# Side-chain replacements in a minibinder against a MoaD/ThiS family protein

This site on a MoaD/ThiS family protein from Chloroflexota poses a mixed chemical problem. Phenylalanines on its strands lie among arginines, lysines and glycine-containing loops, so a binder must cover nonpolar surface while accommodating charges and exposed backbone. All structures and outcomes here are computed rather than measured, so every effect on binding is a prediction.

Target sequence: MYPKCDSGLEILLAQVKLFGNLRQYFQKRQLTINGRTVRDILAELCAESPAFCTAVTDDDGLRPFIKITVNGRDIQLENGLDTAVTNKDTIAIFPPIAGG

Starting binder, a helical design of 87 residues: SLRQKRAVIKLVRRVRRIAEEVGENEELARIAYSFAKKGGKDDLEDALEMTLIVLDYLEREQRNSPYYPTILAYKAEAERLLAEVAA

The predicted pose of the binder on its target:
């Protein structure tokens, strides 16, 4: 029975880069967030900033025109929000470009 | 500066052309170009960071492409421009 690892300090944190006006919700260009899928990462960001959540999600999931990549590859070409991530991965989130 | 804006737009357009030619990551390259055209300091930094994401992707996916040496050259140029714009 091992309720926790003896090293005790291994946390798998993915790196998240926010572009354009999405930076305003966290006052950072880059964050480290715990999660094993893009969905987990979004859930953590939503919990920290409901305003961010409103900006990037709706009742059906990710808003149209919001783009997310893992290491430069659009998650729609992978498993969508269920795309796996690790602490070696960079997630980038991009705002709609048609807003102007 | 206007010189920096012009250099960033030129590089990002060239990277977009490669992405379109090889059929990979075109949408992200187009987004990068739209930021470059806005031309503010943060916009130019965003455009270059996005362009580096595209170039890193292409470097991994296009190793056997005739564009591979150009991808590497543009990556080096993007890194240099990003350092200049961020300074």
């Amino acid at each position: 029975m091992y309720p926790k690892c003896d090293s005790g300090l291994e946390i798998l944190l993915a790196q998240v880069k926010l572009f354009g006006n999405l930076r305003q919700y966290f006052q950072k260009r880059q964050l480290t967030i715990n999660g094993r899928t893009v969905r987990d990462i979004l859930a953590e960001l939503c919990a920290e900033s409901p305003a961010f959540c409103t900006a990037v999600t709706d009742d059906d999931g990710l808003r149209p025109f919001i783009k997310i990549t893992v290491n430069g590859r659009d998650i729609q070409l992978e498993n969508g929000l269920d795309t796996a991530v690790t602490n070696k991965d960079t997630i980038a989130i991009f705002p709609p470009i048609a807003g102007g | 500066s206007l010189r920096q804006k012009r250099a960033v737009i030129k590089l990002v357009r060239r990277v977009r052309r490669i992405a379109e030619e090889v059929g990979e990551n075109e949408e992200l390259a187009r987004i990068a170009y739209s930021f470059a055209k806005k031309g503010g300091k943060d916009d130019l930094e965003d455009a270059l960071e996005m362009t580096l994401i595209v170039l890193d992707y292409l470097e991994r996916e296009q190793r056997n492409s005739p564009y591979y040496p150009t991808i590497l050259a543009y990556k080096a140029e993007a890194e240099r421009l990003l350092a200049e714009v961020a300074a």

Each candidate makes its replacements in the baseline, the best binder so far, and is compared with it.

## Glutamate 49 to proline

In the binder's third helix, Glu49 rests against target Phe19 and forms a salt bridge with target Arg29. The predicted verdict on proline is an impaired binder, and the baseline stands. Pro49 still touches the ring but loses the salt bridge, and it probably strains the helix.

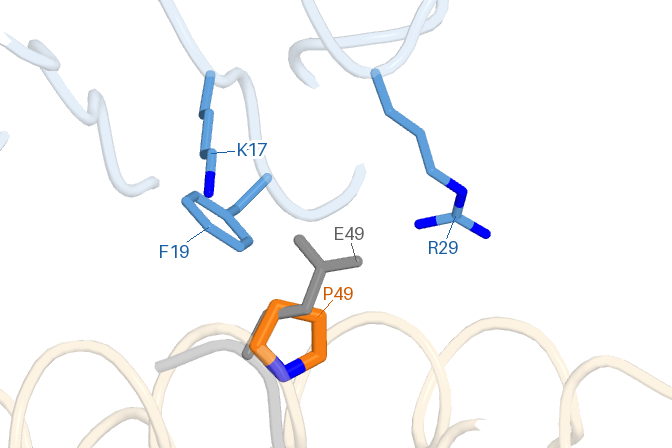
Glutamate 49 to proline, with the old side chain gray, the new one orange and target Lys17, Phe19 and Arg29 blue. Throughout, dashed lines are the polar contacts of just the one model drawn; the discussion ignores those that don't recur across predictions.

## Aspartate 42 to lysine and glutamate 49 to tryptophan

Binder Asp42, also in the third helix, grazes target Arg23, while Glu49 pairs with target Arg29. Relative to the baseline, lysine and tryptophan here make a poorer predicted binder. Trp49 contacts target Lys17, Phe19 and Arg29, and Lys42 meets target Arg23 while bringing positive charge near Arg29. Removing acids beside this basic patch plausibly outweighs the added packing.

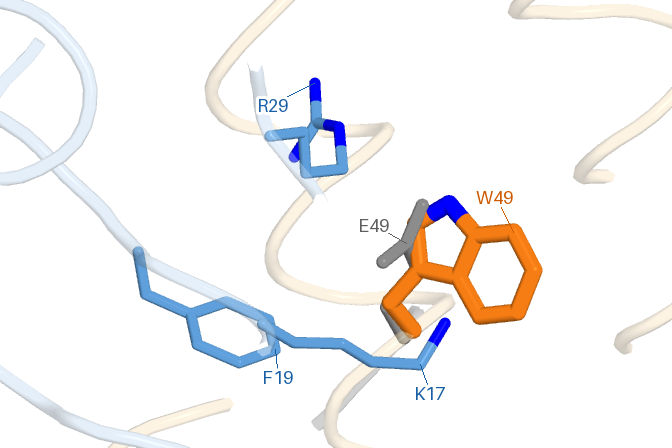
Glutamate 49 to tryptophan, with target Lys17, Phe19 and Arg29.

## Phenylalanine 35 to glutamine and arginine 60 to asparagine

Phe35, in the binder's second helix, lies against target Gly20 and Pro95, and Arg60, in the third, hydrogen-bonds to the backbone of target Asn71. Together the replacements push predicted binding sharply downward. Neither new residue keeps a lasting contact, and binder Tyr57 loses its packing against target Gly72 and Arg73. Both amides may lack the necessary reach, but their effects cannot be separated.

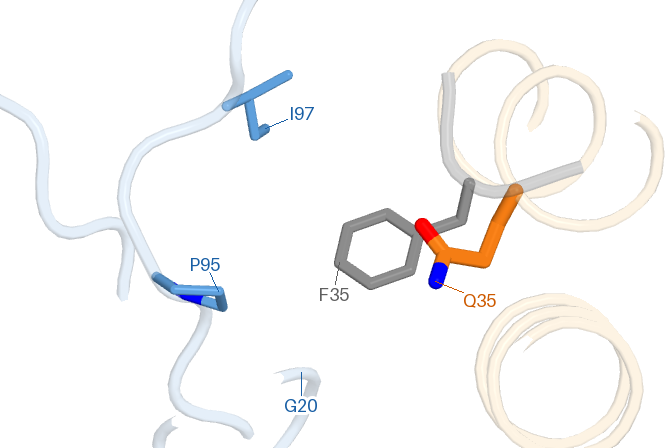
Phenylalanine 35 to glutamine, with target Gly20, Pro95 and Ile97.

## Aspartate 46 to glutamine

Asp46, in the binder's third helix, touches target Phe19, hydrogen-bonds to the Gly20 backbone and forms salt bridges with Arg23 and Arg29. If glutamine takes its place, binding is expected to fall steeply. The modeled binder finds no reliable placement, suggesting that a longer, neutral side chain cannot sustain this polar network.

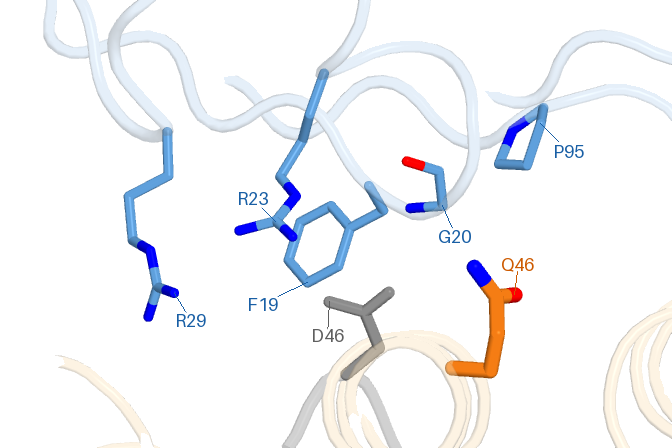
Aspartate 46 to glutamine, with target Phe19, Gly20, Arg23 and Arg29.

## Leucine 28 to tyrosine and serine 34 to asparagine

In the binder's second helix, Leu28 contacts target Phe94 and Ser34 brushes target Ile97. Adding these replacements should leave predicted binding about the same, and neither is kept. Tyr28 spreads over target Lys67, Thr69, Asp74 and Phe94 and hydrogen-bonds to Asp74, while Asn34 settles against target Ile97. The cost of burying polar groups may offset these contacts.

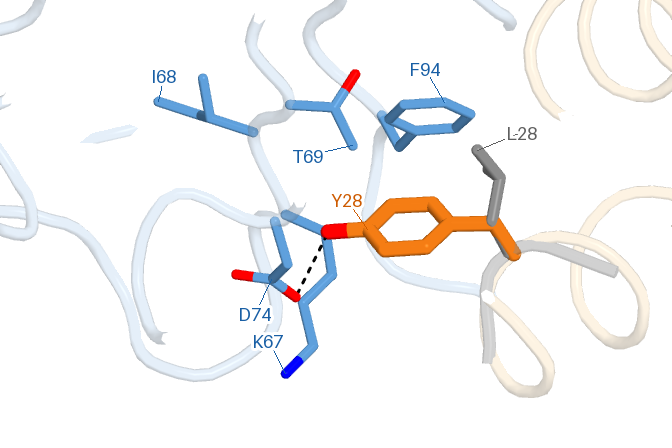
Leucine 28 to tyrosine, with target Lys67, Thr69, Asp74 and Phe94.

## Aspartate 42 to tryptophan and glutamate 49 to tryptophan

Binder Asp42 just reaches target Arg23, and Glu49 engages target Phe19 and Arg29. With tryptophan at both positions, the computed verdict is an impaired binder. Trp42 only skims target Arg23 and Arg29, while Trp49 lies against target Phe19 and Arg29 without a salt bridge. Aromatic bulk appears to be a poor substitute for these charges.

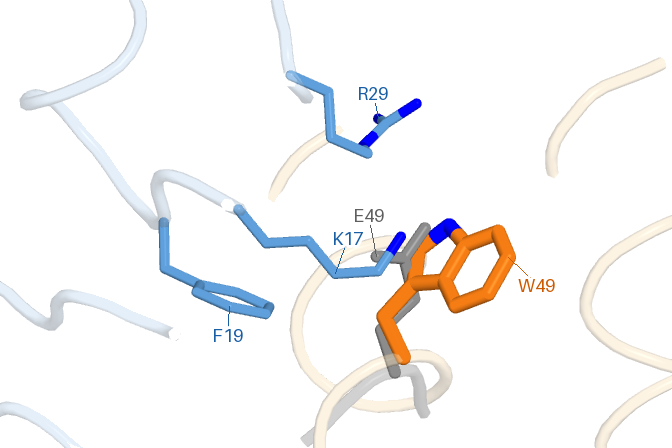
Glutamate 49 to tryptophan, beside target Lys17, Phe19 and Arg29.

## Aspartate 46 to phenylalanine

Binder Asp46 links target Gly20, Arg23 and Arg29 next to Phe19. Compared with the baseline, phenylalanine makes a far poorer predicted binder. The new ring meets target Phe19 and Phe94, but the binder shifts and its Asn25 loses a hydrogen bond to the target Gly72 backbone. Nonpolar contact apparently cannot repay the lost polar anchoring.

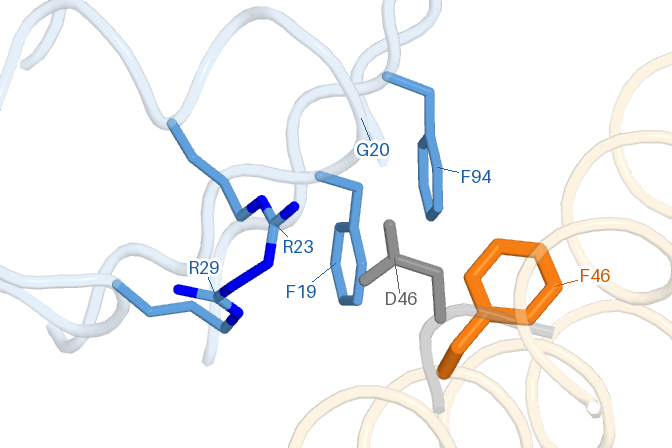
Aspartate 46 to phenylalanine, with target Phe19, Gly20, Arg23, Arg29 and Phe94.

## Glutamate 45 to isoleucine

Glu45, in the binder's third helix, forms a salt bridge with target Arg29. Isoleucine pushes predicted binding upward, and this candidate becomes the baseline. Ile45 lies against the same arginine. With binder Asp42, Asp46 and Glu49 nearby, another acid may be redundant, and nonpolar contact with the arginine's long side chain may be worth more.

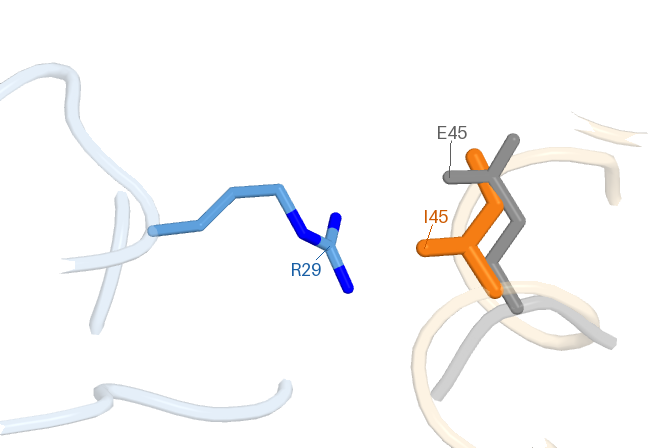
Glutamate 45 to isoleucine, with target Arg29.

## Tyrosine 57 to asparagine

Late in the binder's third helix, Tyr57 covers target loop residues Gly72 and Arg73. If asparagine replaces it, binding is expected to go down. Asn57 makes only glancing contact with target Arg73, probably because it is too short to cover the loop.

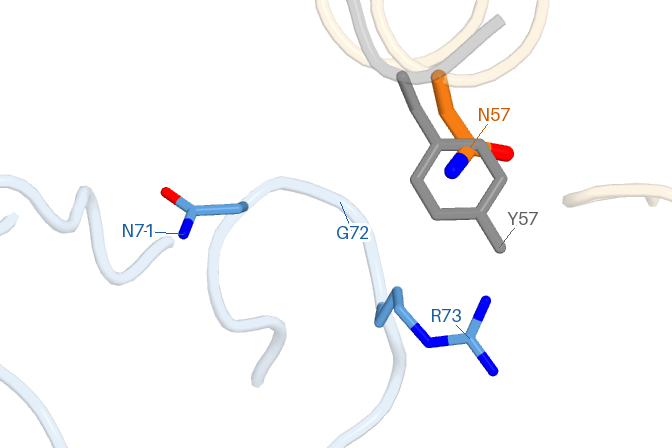
Tyrosine 57 to asparagine, with target Asn71, Gly72 and Arg73.

## Asparagine 25 to aspartate and tyrosine 57 to methionine

Asn25, in a binder loop, hydrogen-bonds to the backbone of target Gly72, on the loop that binder Tyr57 covers. Making both replacements should leave modeled binding much weaker. Asp25 disengages and Met57 scarcely reaches target Gly72, although binder Glu61 gains a salt bridge with target Arg73. Losing both an amide donor and a flat ring probably loosens this edge, in unknown shares.

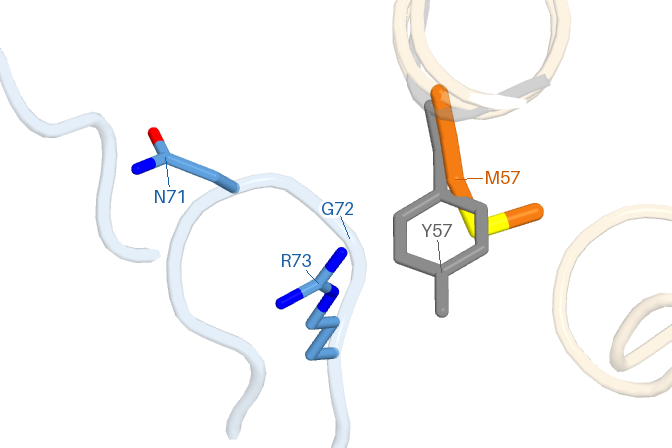
Tyrosine 57 to methionine, with target Asn71, Gly72 and Arg73.

## Aspartate 42 to glutamine and aspartate 46 to serine

In the current baseline, Asp42 forms a salt bridge with target Arg29, and Asp46 pairs with target Arg23 and Arg29. The predicted verdict on these replacements is a severely impaired binder. No dependable bound arrangement emerges, plausibly because neutral side chains leave the arginines' charge poorly compensated.

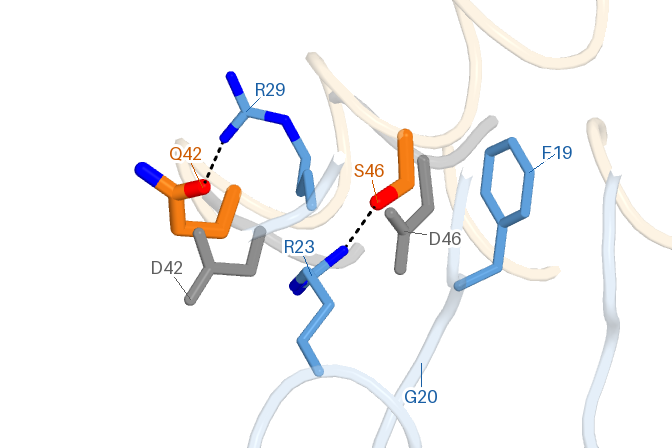
Aspartate 46 to serine and aspartate 42 to glutamine, with target Phe19, Gly20, Arg23 and Arg29.

## Aspartate 46 to alanine

This candidate changes only binder Asp46, the partner of target Phe19, Gly20, Arg23 and Arg29. Relative to the baseline, alanine gives a much poorer predicted binder. Its position on the target is uncertain. Because alanine suits helices and adds no bulk, the missing carboxylate is the likely cause.

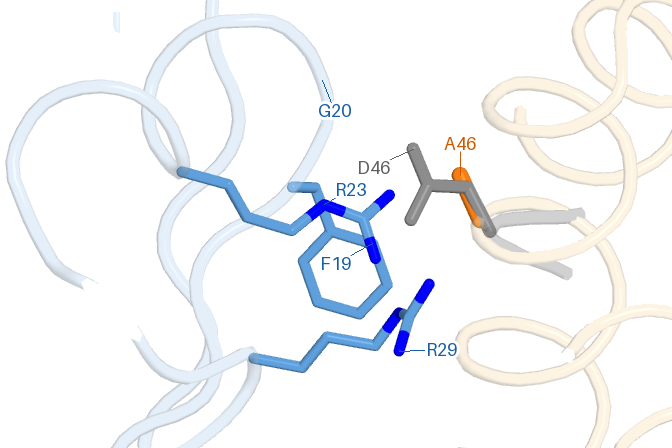
Aspartate 46 to alanine, with target Phe19, Gly20, Arg23 and Arg29.

## Tyrosine 57 to serine

The ring of binder Tyr57 leans on target Gly72 and Arg73. Serine drives computed binding far downward. Ser57 holds no persistent contact, and its larger penalty compared with asparagine is consistent with a need for reach.

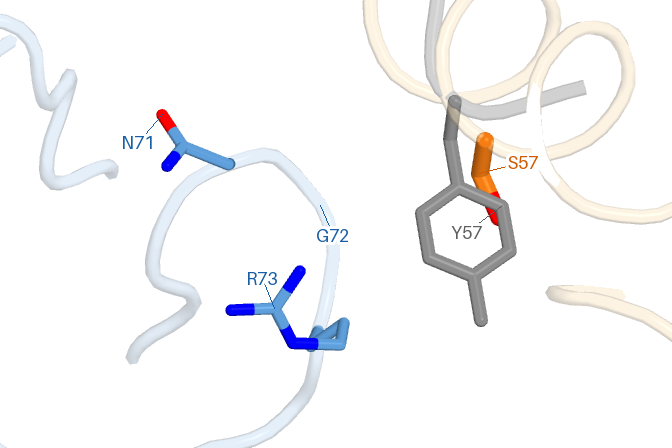
Tyrosine 57 to serine, with target Asn71, Gly72 and Arg73.

## Isoleucine 31 to phenylalanine and methionine 50 to threonine

Ile31, in the binder's second helix, touches target Lys67 and Ile97, while Met50, in the third, touches target Phe19 and Phe94. If both are replaced, binding is predicted to rise greatly, and the pair enters the baseline. Phe31 keeps the old partners and adds target Phe94, which is the only one Thr50 retains. Binder Phe35 leaves target Gly20 and gains Phe19 and Phe94, and binder Leu28 reaches target Thr69. The smaller threonine may make room for an aromatic cluster, but neither replacement can be credited alone.

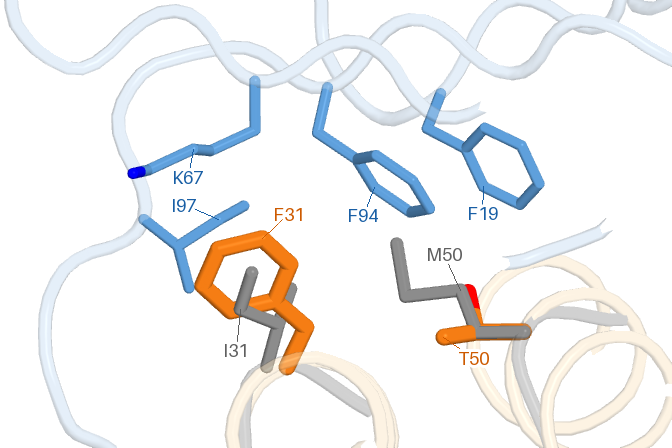
Isoleucine 31 to phenylalanine and methionine 50 to threonine, with target Phe19, Lys67, Phe94 and Ile97.

## Aspartate 42 to glutamate and aspartate 46 to tyrosine

Binder Asp42 now rests against target Arg23 and holds Arg29 through a salt bridge and a backbone hydrogen bond, while binder Asp46 engages target Phe19, Gly20 and both arginines. Adding these replacements should make predicted binding much weaker, so the baseline is unchanged. The model cannot place the binder with any certainty. Glutamate preserves the charge at position 42, so the bulky, neutral Tyr46 is the likelier cause, in keeping with the other replacements at position 46.

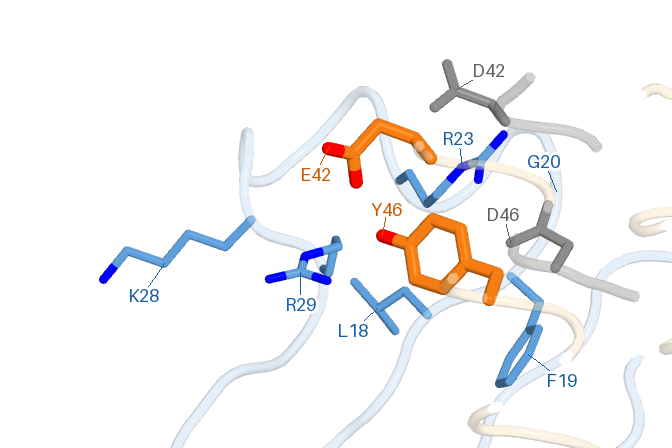
Aspartate 46 to tyrosine and aspartate 42 to glutamate, with target Phe19, Gly20, Arg23 and Arg29.

## Glutamate 20 to arginine and serine 34 to alanine

Glu20, in the binder's first helix, has no regular target partner, while Ser34 now hydrogen-bonds to the backbone of target Ala98. The predicted verdict is a roughly equivalent binder, and the baseline stands. Arg20 remains unengaged, Ala34 lightly touches target Ile97 and Ala98, and binder Tyr57 gains contact with target Arg73. The serine's hydrogen bond may contribute little.

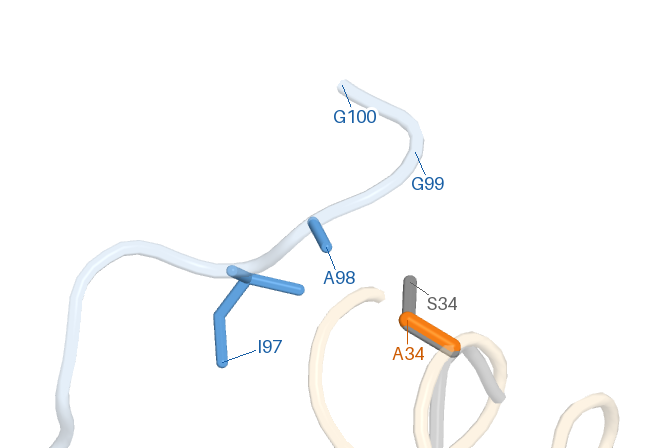
Serine 34 to alanine, with target Ile97, Ala98, Gly99 and Gly100.

## Isoleucine 53 to leucine

Ile53, in the binder's third helix, lies against target Phe19. Relative to the baseline, leucine makes a comparable predicted binder and is not kept. Leu53 touches the same ring, while binder Tyr57 trades contact with target Gly72 for packing and a hydrogen bond with target Arg73. The two isomers probably offer similar nonpolar surface.

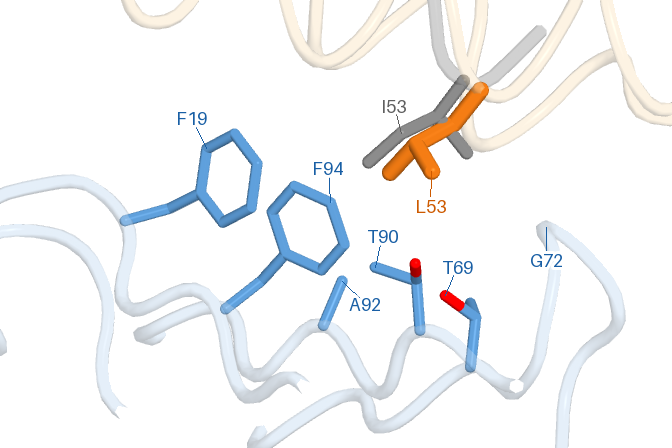
Isoleucine 53 to leucine, with target Phe19, Thr69, Gly72, Ala92 and Phe94.

## The resulting binder and what the predictions favor

The best design carries glutamate 45 to isoleucine, isoleucine 31 to phenylalanine and methionine 50 to threonine. It is predicted to bind far better than the starting binder, and its interface is modeled with confidence.

Final sequence: SLRQKRAVIKLVRRVRRIAEEVGENEELARFAYSFAKKGGKDDLIDALETTLIVLDYLEREQRNSPYYPTILAYKAEAERLLAEVAA

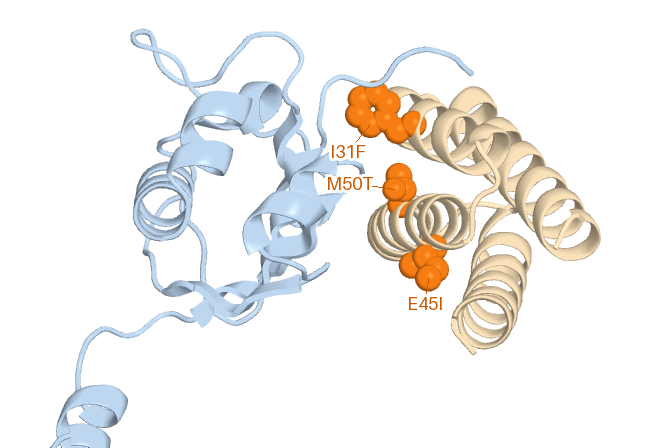
The final complex, with the target pale blue, the binder pale orange and the side chains that differ from the start as orange spheres.

The predictions most consistently favor aspartate at binder position 46, where it joins target Arg23, Arg29 and the Gly20 backbone. Every candidate lacking it fares far worse, whether the substitute is small, polar or aromatic. Acids at binder positions 42 and 49 also appear useful, although the evidence is less direct, while position 45 does better with nonpolar isoleucine against target Arg29.

Over target Phe19, Phe94 and Ile97, the models favor phenylalanines at binder positions 31 and 35, together with a small threonine at 50 and a branched nonpolar residue at 53. Along the target loop from Asn71 to Arg73, they favor the large ring of binder Tyr57, flanked by the hydrogen-bonding Asn25 and Arg60, whose individual contributions are unresolved. Binder positions 20, 28 and 34 tolerate the paired replacements tried.

The changes to avoid, by these predictions, are losing binder Asp46, shortening Tyr57, placing proline at position 49, and exchanging the acids at 42 and 49 for positive charge or aromatic bulk.